Reshaping a nanobody against a SnoaL-like protein

The starting design is a nanobody modelled with two of its loops, CDR2 and CDR3, resting on a SnoaL-like domain-containing protein. No assay stands behind any of this: the structures and all effects on binding are a model's predictions.

Target sequence: MDTKTLIATYFEAFNAGQTDRMLDLLHDEVEHHVNEGQIRKGKDLFARFNAHMTECYRENLTDMVIFANEAGDRAAAEFVVNGTYLSTDEGLPPANGQTYRLPAGSFFTIRDGKISRVTTYYNLADWMRQVAG

Starting nanobody: QVQLQESGGGLVQPGGSLRLSCAASGSFFFPGSIGWYRQTPGNQRELVATIYLGDITYYADSLKGRFTISRENAENTVYLQMNSLKPEDTAIYYCKYSGGFYYFSPESYWGQGTQVTVSS

Residues are numbered sequentially along each chain, without an antibody numbering scheme. In CDR2, the binder's Y52 lies against the target's G91–P93 loop, Y58 meets P94, and L53 and I56 lean on the helix carrying M128. From CDR3, the aromatic run F101, Y102, Y103 and F104 spreads across target residues including N35, E36, R40, F49 and L124. Each trial mutates the working design, the best so far, and is compared with it.

What does I56V+Y58R do in CDR2? It scores above the start and becomes the working design. The smaller valine keeps isoleucine's contacts with the target's M128 and R129. Arginine still lies against P94 and adds a hydrogen bond to the backbone of A132. That bond may explain the gain, though neither mutation is tested alone.

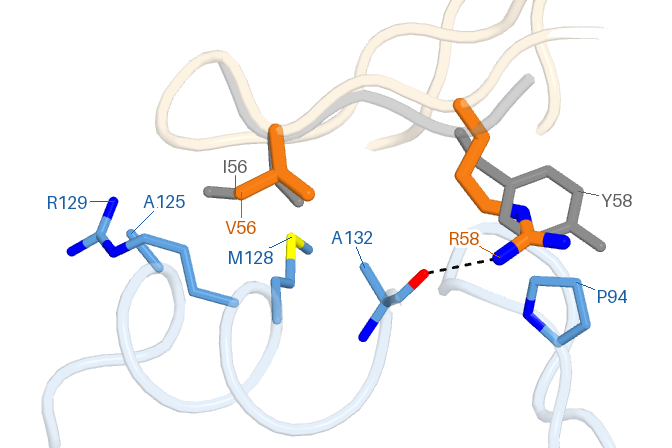
I56V+Y58R beside the target's P94, M128, R129 and A132, with old side chains in gray, new ones in orange and target residues in blue. These views use one predicted model apiece and draw its polar contacts as dashes; the text follows the consensus of the predictions, so the two can differ.

How does Y52R+G54S fare in the same loop? It scores far below the working design, and the model cannot place the binder reliably. The binder's Y52 had covered the target's G91, L92, P93 and M128, while G54 only grazed the helix. A charged, flexible arginine is probably a poor substitute on that nonpolar patch, but serine could share the blame.

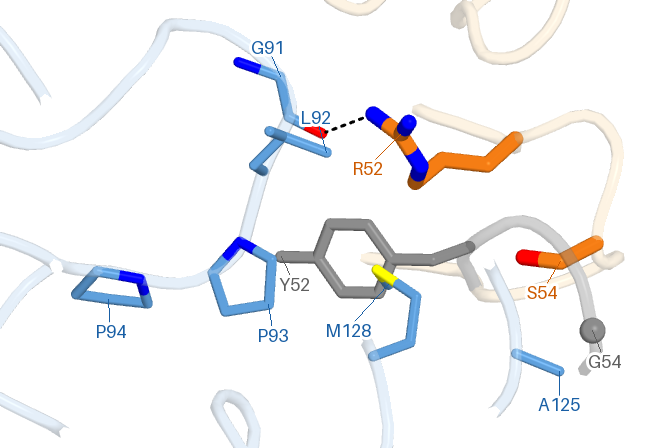
Y52R+G54S with the target's G91–P94 loop and M128.

Does F29L in CDR1 matter? It scores level with the working design and is not kept. Neither side chain holds a steady contact with the target, which fits the lack of effect, although the binder's Y102 loses touch with the target's N35.

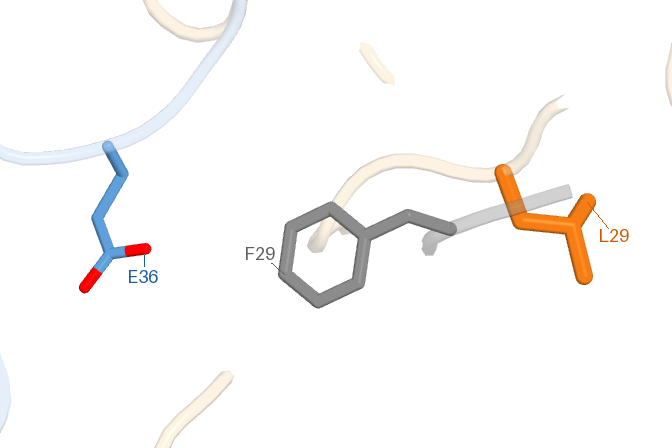
F29L near the target's E36.

What about S33G+V56A+S98W, spread over all three loops? The score falls far below the working design's, with no dependable pose. Alanine shortens a side chain that rested on the target's M128 and R129, and tryptophan adds bulk where S98 merely brushed E90 and G91. Either could hurt, as could a more flexible CDR1.

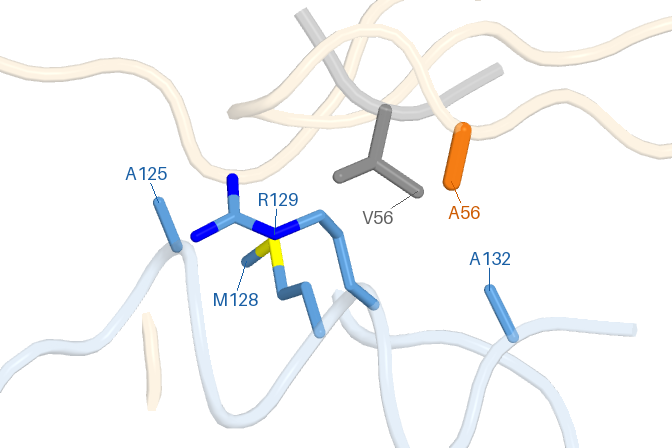
V56A with the target's A125, M128, R129 and A132.

What happens with P31G+Y103A+F104G? This variant scores above the working design and replaces it. The pose shifts: A103 meets the target's L124 instead of E36 and L92, G104 gives up phenylalanine's hold on Q38, R40 and L45, and G31 makes only glancing contact. Elsewhere, the binder's S33 gains a hydrogen bond to the target's G91 backbone, and L53 reaches A125. Smaller residues may let the loops settle differently, outweighing the lost contacts.

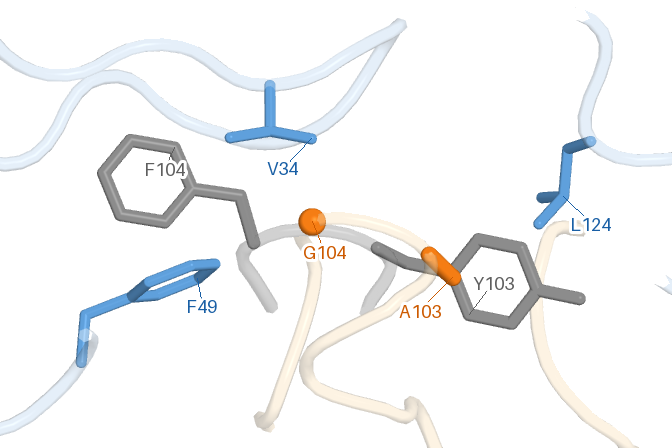
Y103A+F104G near the target's V34, F49 and L124, with the old binder laid onto the new pose.

And G54L on its own? It scores above the working design and is carried forward. Glycine had no lasting contact, whereas leucine lies against the target's M128 and the stem of R129. Covering that helix face with a nonpolar side chain probably accounts for the gain, despite the loss of contacts from the binder's R58 and A103.

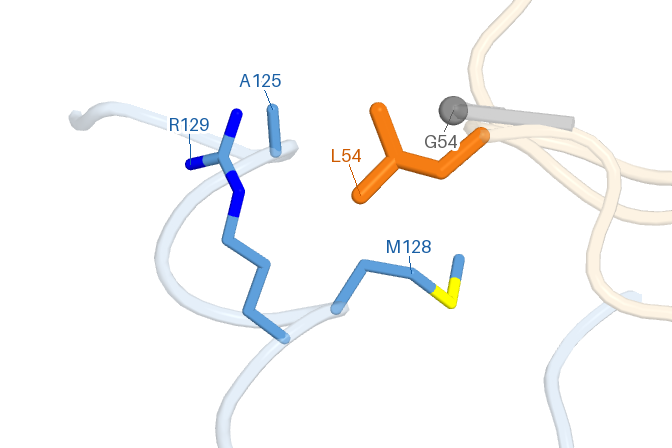
G54L against the target's A125, M128 and R129.

Where does L54W+F101H+Y102F+P106W land? Far below the working design, without a trustworthy pose. By this stage the binder's Y102 occupies a pocket lined by the target's M53, Y57, Y100, L102, Y122 and W127, and hydrogen-bonds to E59. Phenylalanine lacks the hydroxyl for that bond. However, two bulky tryptophans and a more polar residue at 101 arrive with it, so the cause is unresolved.

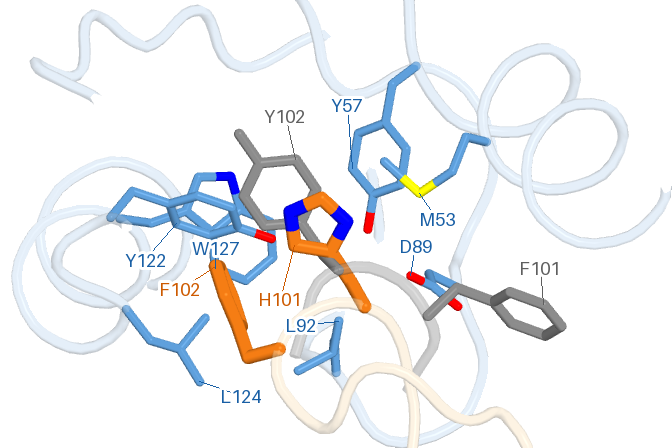
Y102F+F101H near the target's M53, Y57, D89, Y122 and W127, with the variant laid onto the earlier pose.

How does CDR3 take G99S+G100P+Y102R+S105E? The result scores above the working design and takes its place. The binder's R102 stays in the pocket, forming a salt bridge with the target's E59 and hydrogen bonds to Y57, Y100 and Y122. E105, replacing a serine that hardly reached the target, pairs with R40 and R48. P100 trades glycine's backbone bond to E90 for contact with D89 and L92, while S99 stays marginal. Matching charges is an attractive explanation, but the credit belongs to the set.

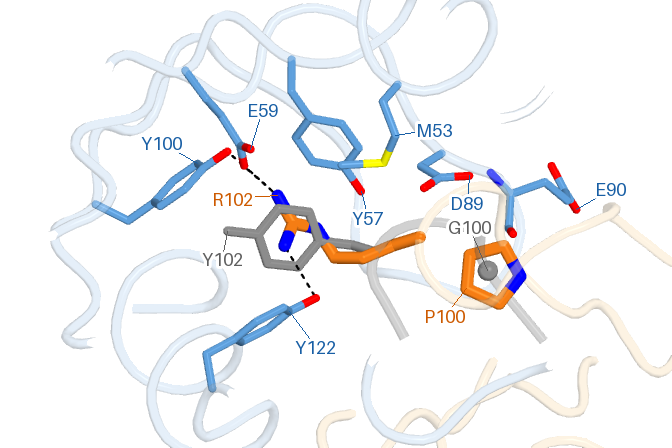
Y102R+G100P with the target's Y57, E59, D89, E90, Y100 and Y122.

What comes of F29R+F30Y+K96A+E107D? It scores below the working design and is dropped. The binder's F29 now rests on the target's E36, G37 and L124, and arginine leaves that patch for Q38. Y30 keeps E36 and adds L124, while positions 96 and 107 lose only faint contacts. Removing the ring at 29 may be the cost, though it is not isolated.

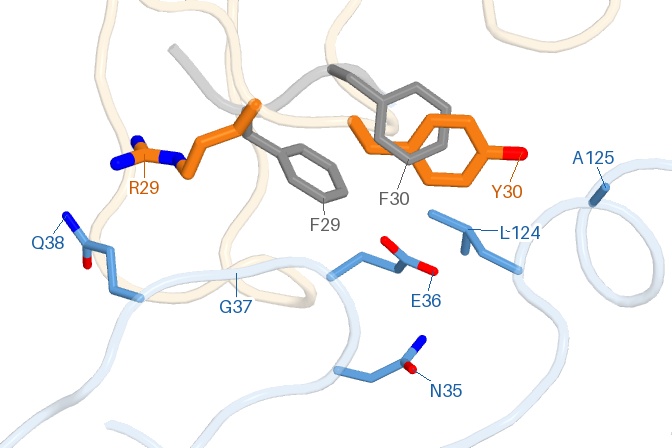
F29R+F30Y near the target's E36, G37, Q38 and L124.

What does Y52K do alone? It scores far below the working design, and no convincing pose emerges. With a single mutation, the loss can be assigned to this position. Tyrosine's flat ring appears to suit the target's G91, L92 and P93 much better than a thin, charged chain, which also fits the earlier arginine result.

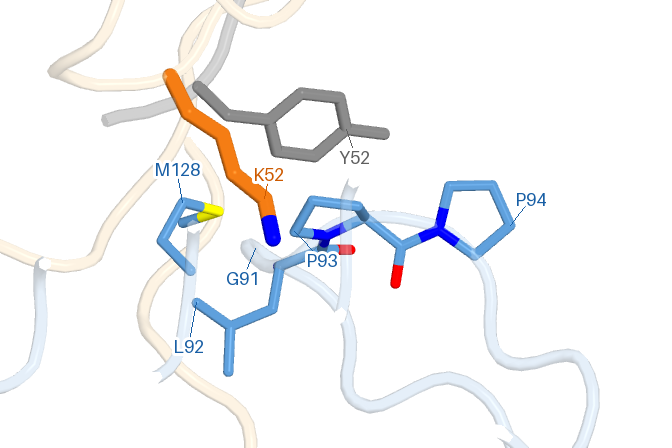
Y52K by the target's G91–P94 loop and M128, with the variant laid onto the earlier pose.

How about L54M+R58V+S98Y+P100T? This set scores far below the working design, in a shifted pose. M54 keeps the target's A125 but loses M128 and R129. V58 touches P94 but lacks arginine's bond to A132. Y98 and T100 both move to G91, leaving E90, D89 and L92. Weaker anchoring in both loops may explain the drop.

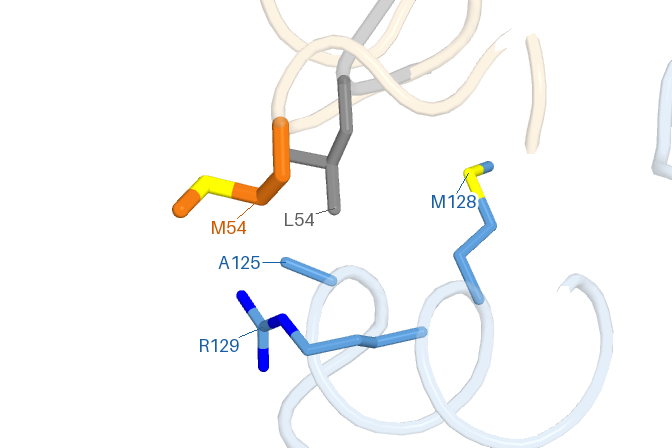
L54M beside the target's A125, M128 and R129.

What is the effect of Y52T+S98D? Its score sits far below the working design's, and the binder's placement is uncertain. Threonine is probably too short to cover the target's G91–P93 loop as tyrosine does. Aspartate also puts a negative charge beside the target's E90, so repulsion may contribute.

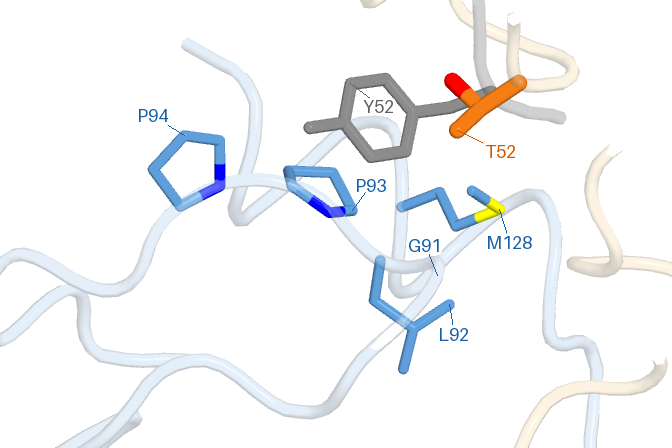
Y52T with the target's G91–P94 loop and M128.

How does R58Y+F101G+R102L+G104F compare? It scores far below the working design and yields no reliable complex. Leucine cannot reproduce R102's salt bridge to the target's E59 or its bonds to the pocket tyrosines, making it a likely contributor. The set also removes the side chains contacting the target's A132 and H52 and restores bulk at binder position 104.

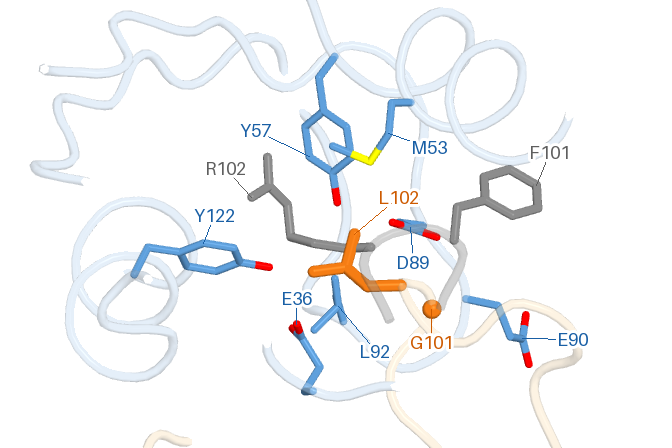
R102L+F101G near the target's M53, Y57, D89 and Y122.

What changes with G31L+F101A+A103F+E107G? The score is about even with the working design, which stays. A101 loses the target's C56 but keeps H52 and the backbone bond to D89. F103 exchanges a backbone bond with Q38 for contact with E36, L92 and L124. L31 reaches E36, and G107 makes no steady contact. Gains and losses may cancel, but a ring at 101 is dispensable in this combination.

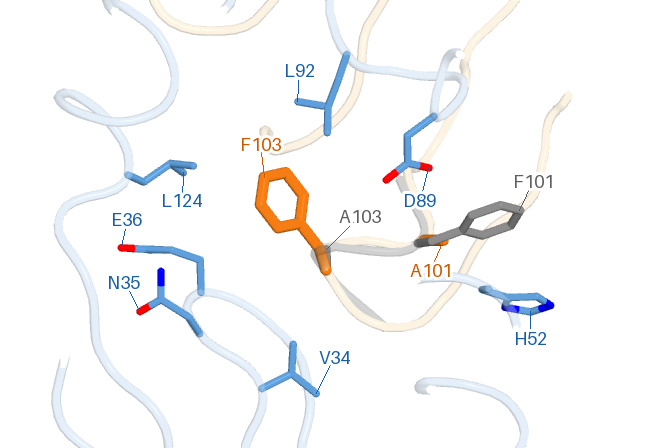
F101A+A103F with the target's E36, H52, D89, L92 and L124.

What follows from S33F+L54I+E105K? It scores far below the working design, with the pose left in doubt. Lysine puts a positive charge where glutamate paired with the target's R40 and R48, so repulsion is plausible. Phenylalanine may also crowd the target's G91, and isoleucine may fit the helix differently from leucine.

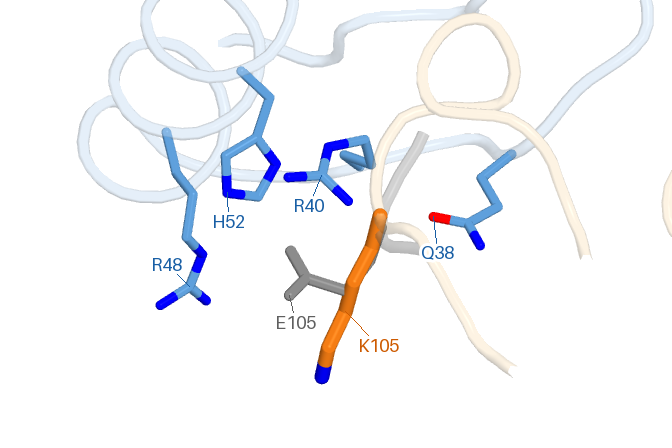
E105K near the target's Q38, R40 and R48, with the variant laid onto the earlier pose.

And F29I+L54F? The pair scores far below the working design, though both new residues are nonpolar. I29 loses phenylalanine's contacts with the target's E36, G37 and L124, and F54 trades R129 for L124. The binder's F101 also moves from C56 and D89 toward R40, R48 and F49. The earlier F29L was neutral, but position 29 had no steady contact then, so either mutation could be responsible here.

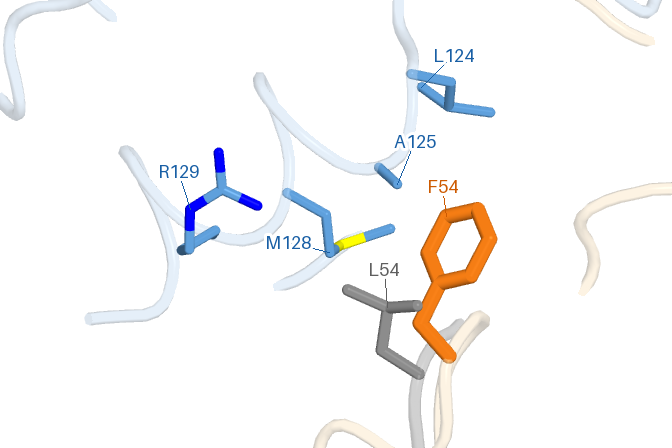
L54F against the target's L124, A125, M128 and R129.

The best design overall combines I56V+Y58R, P31G+Y103A+F104G, G54L and G99S+G100P+Y102R+S105E. It scores far above the start, and its interface is predicted with confidence.

Final nanobody: QVQLQESGGGLVQPGGSLRLSCAASGSFFFGGSIGWYRQTPGNQRELVATIYLLDVTRYADSLKGRFTISRENAENTVYLQMNSLKPEDTAIYYCKYSSPFRAGEPESYWGQGTQVTVSS

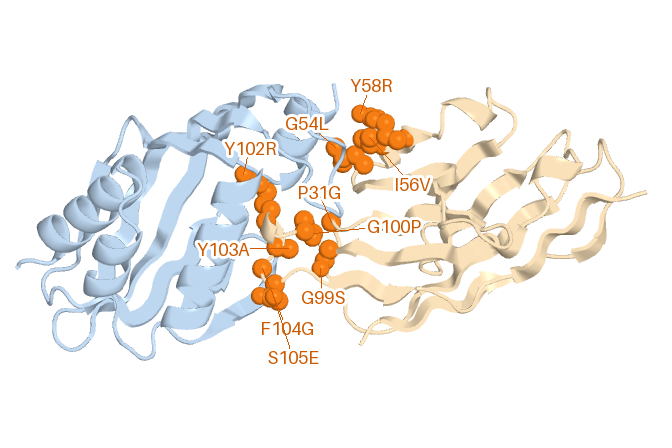
The final complex, with the target in pale blue, the binder in pale orange and side chains that differ from the start as orange spheres.

The predictions favor nonpolar contact from CDR2 and matched charges from CDR3. The best-isolated evidence supports tyrosine at binder position 52, over the target's G91–P93 loop, and leucine rather than glycine at 54, on the M128 helix. L53 and V56 extend that patch, R58 bonds to the target's A132 backbone, and F29 covers its E36 and L124. On evidence from grouped mutations, CDR3 does well with arginine at 102 reaching the target's E59, glutamate at 105 facing its R40 and R48, proline at 100 and glycine at 104. Binder positions 101 and 103 look more forgiving.

The predictions argue against charged or short replacements for Y52. More tentatively, they disfavor a purely nonpolar residue at 102, a positive charge at 105, bulk at 33 or 98, and swapping L54 for another hydrophobic residue, since every set containing one of these changes scores far below its working design.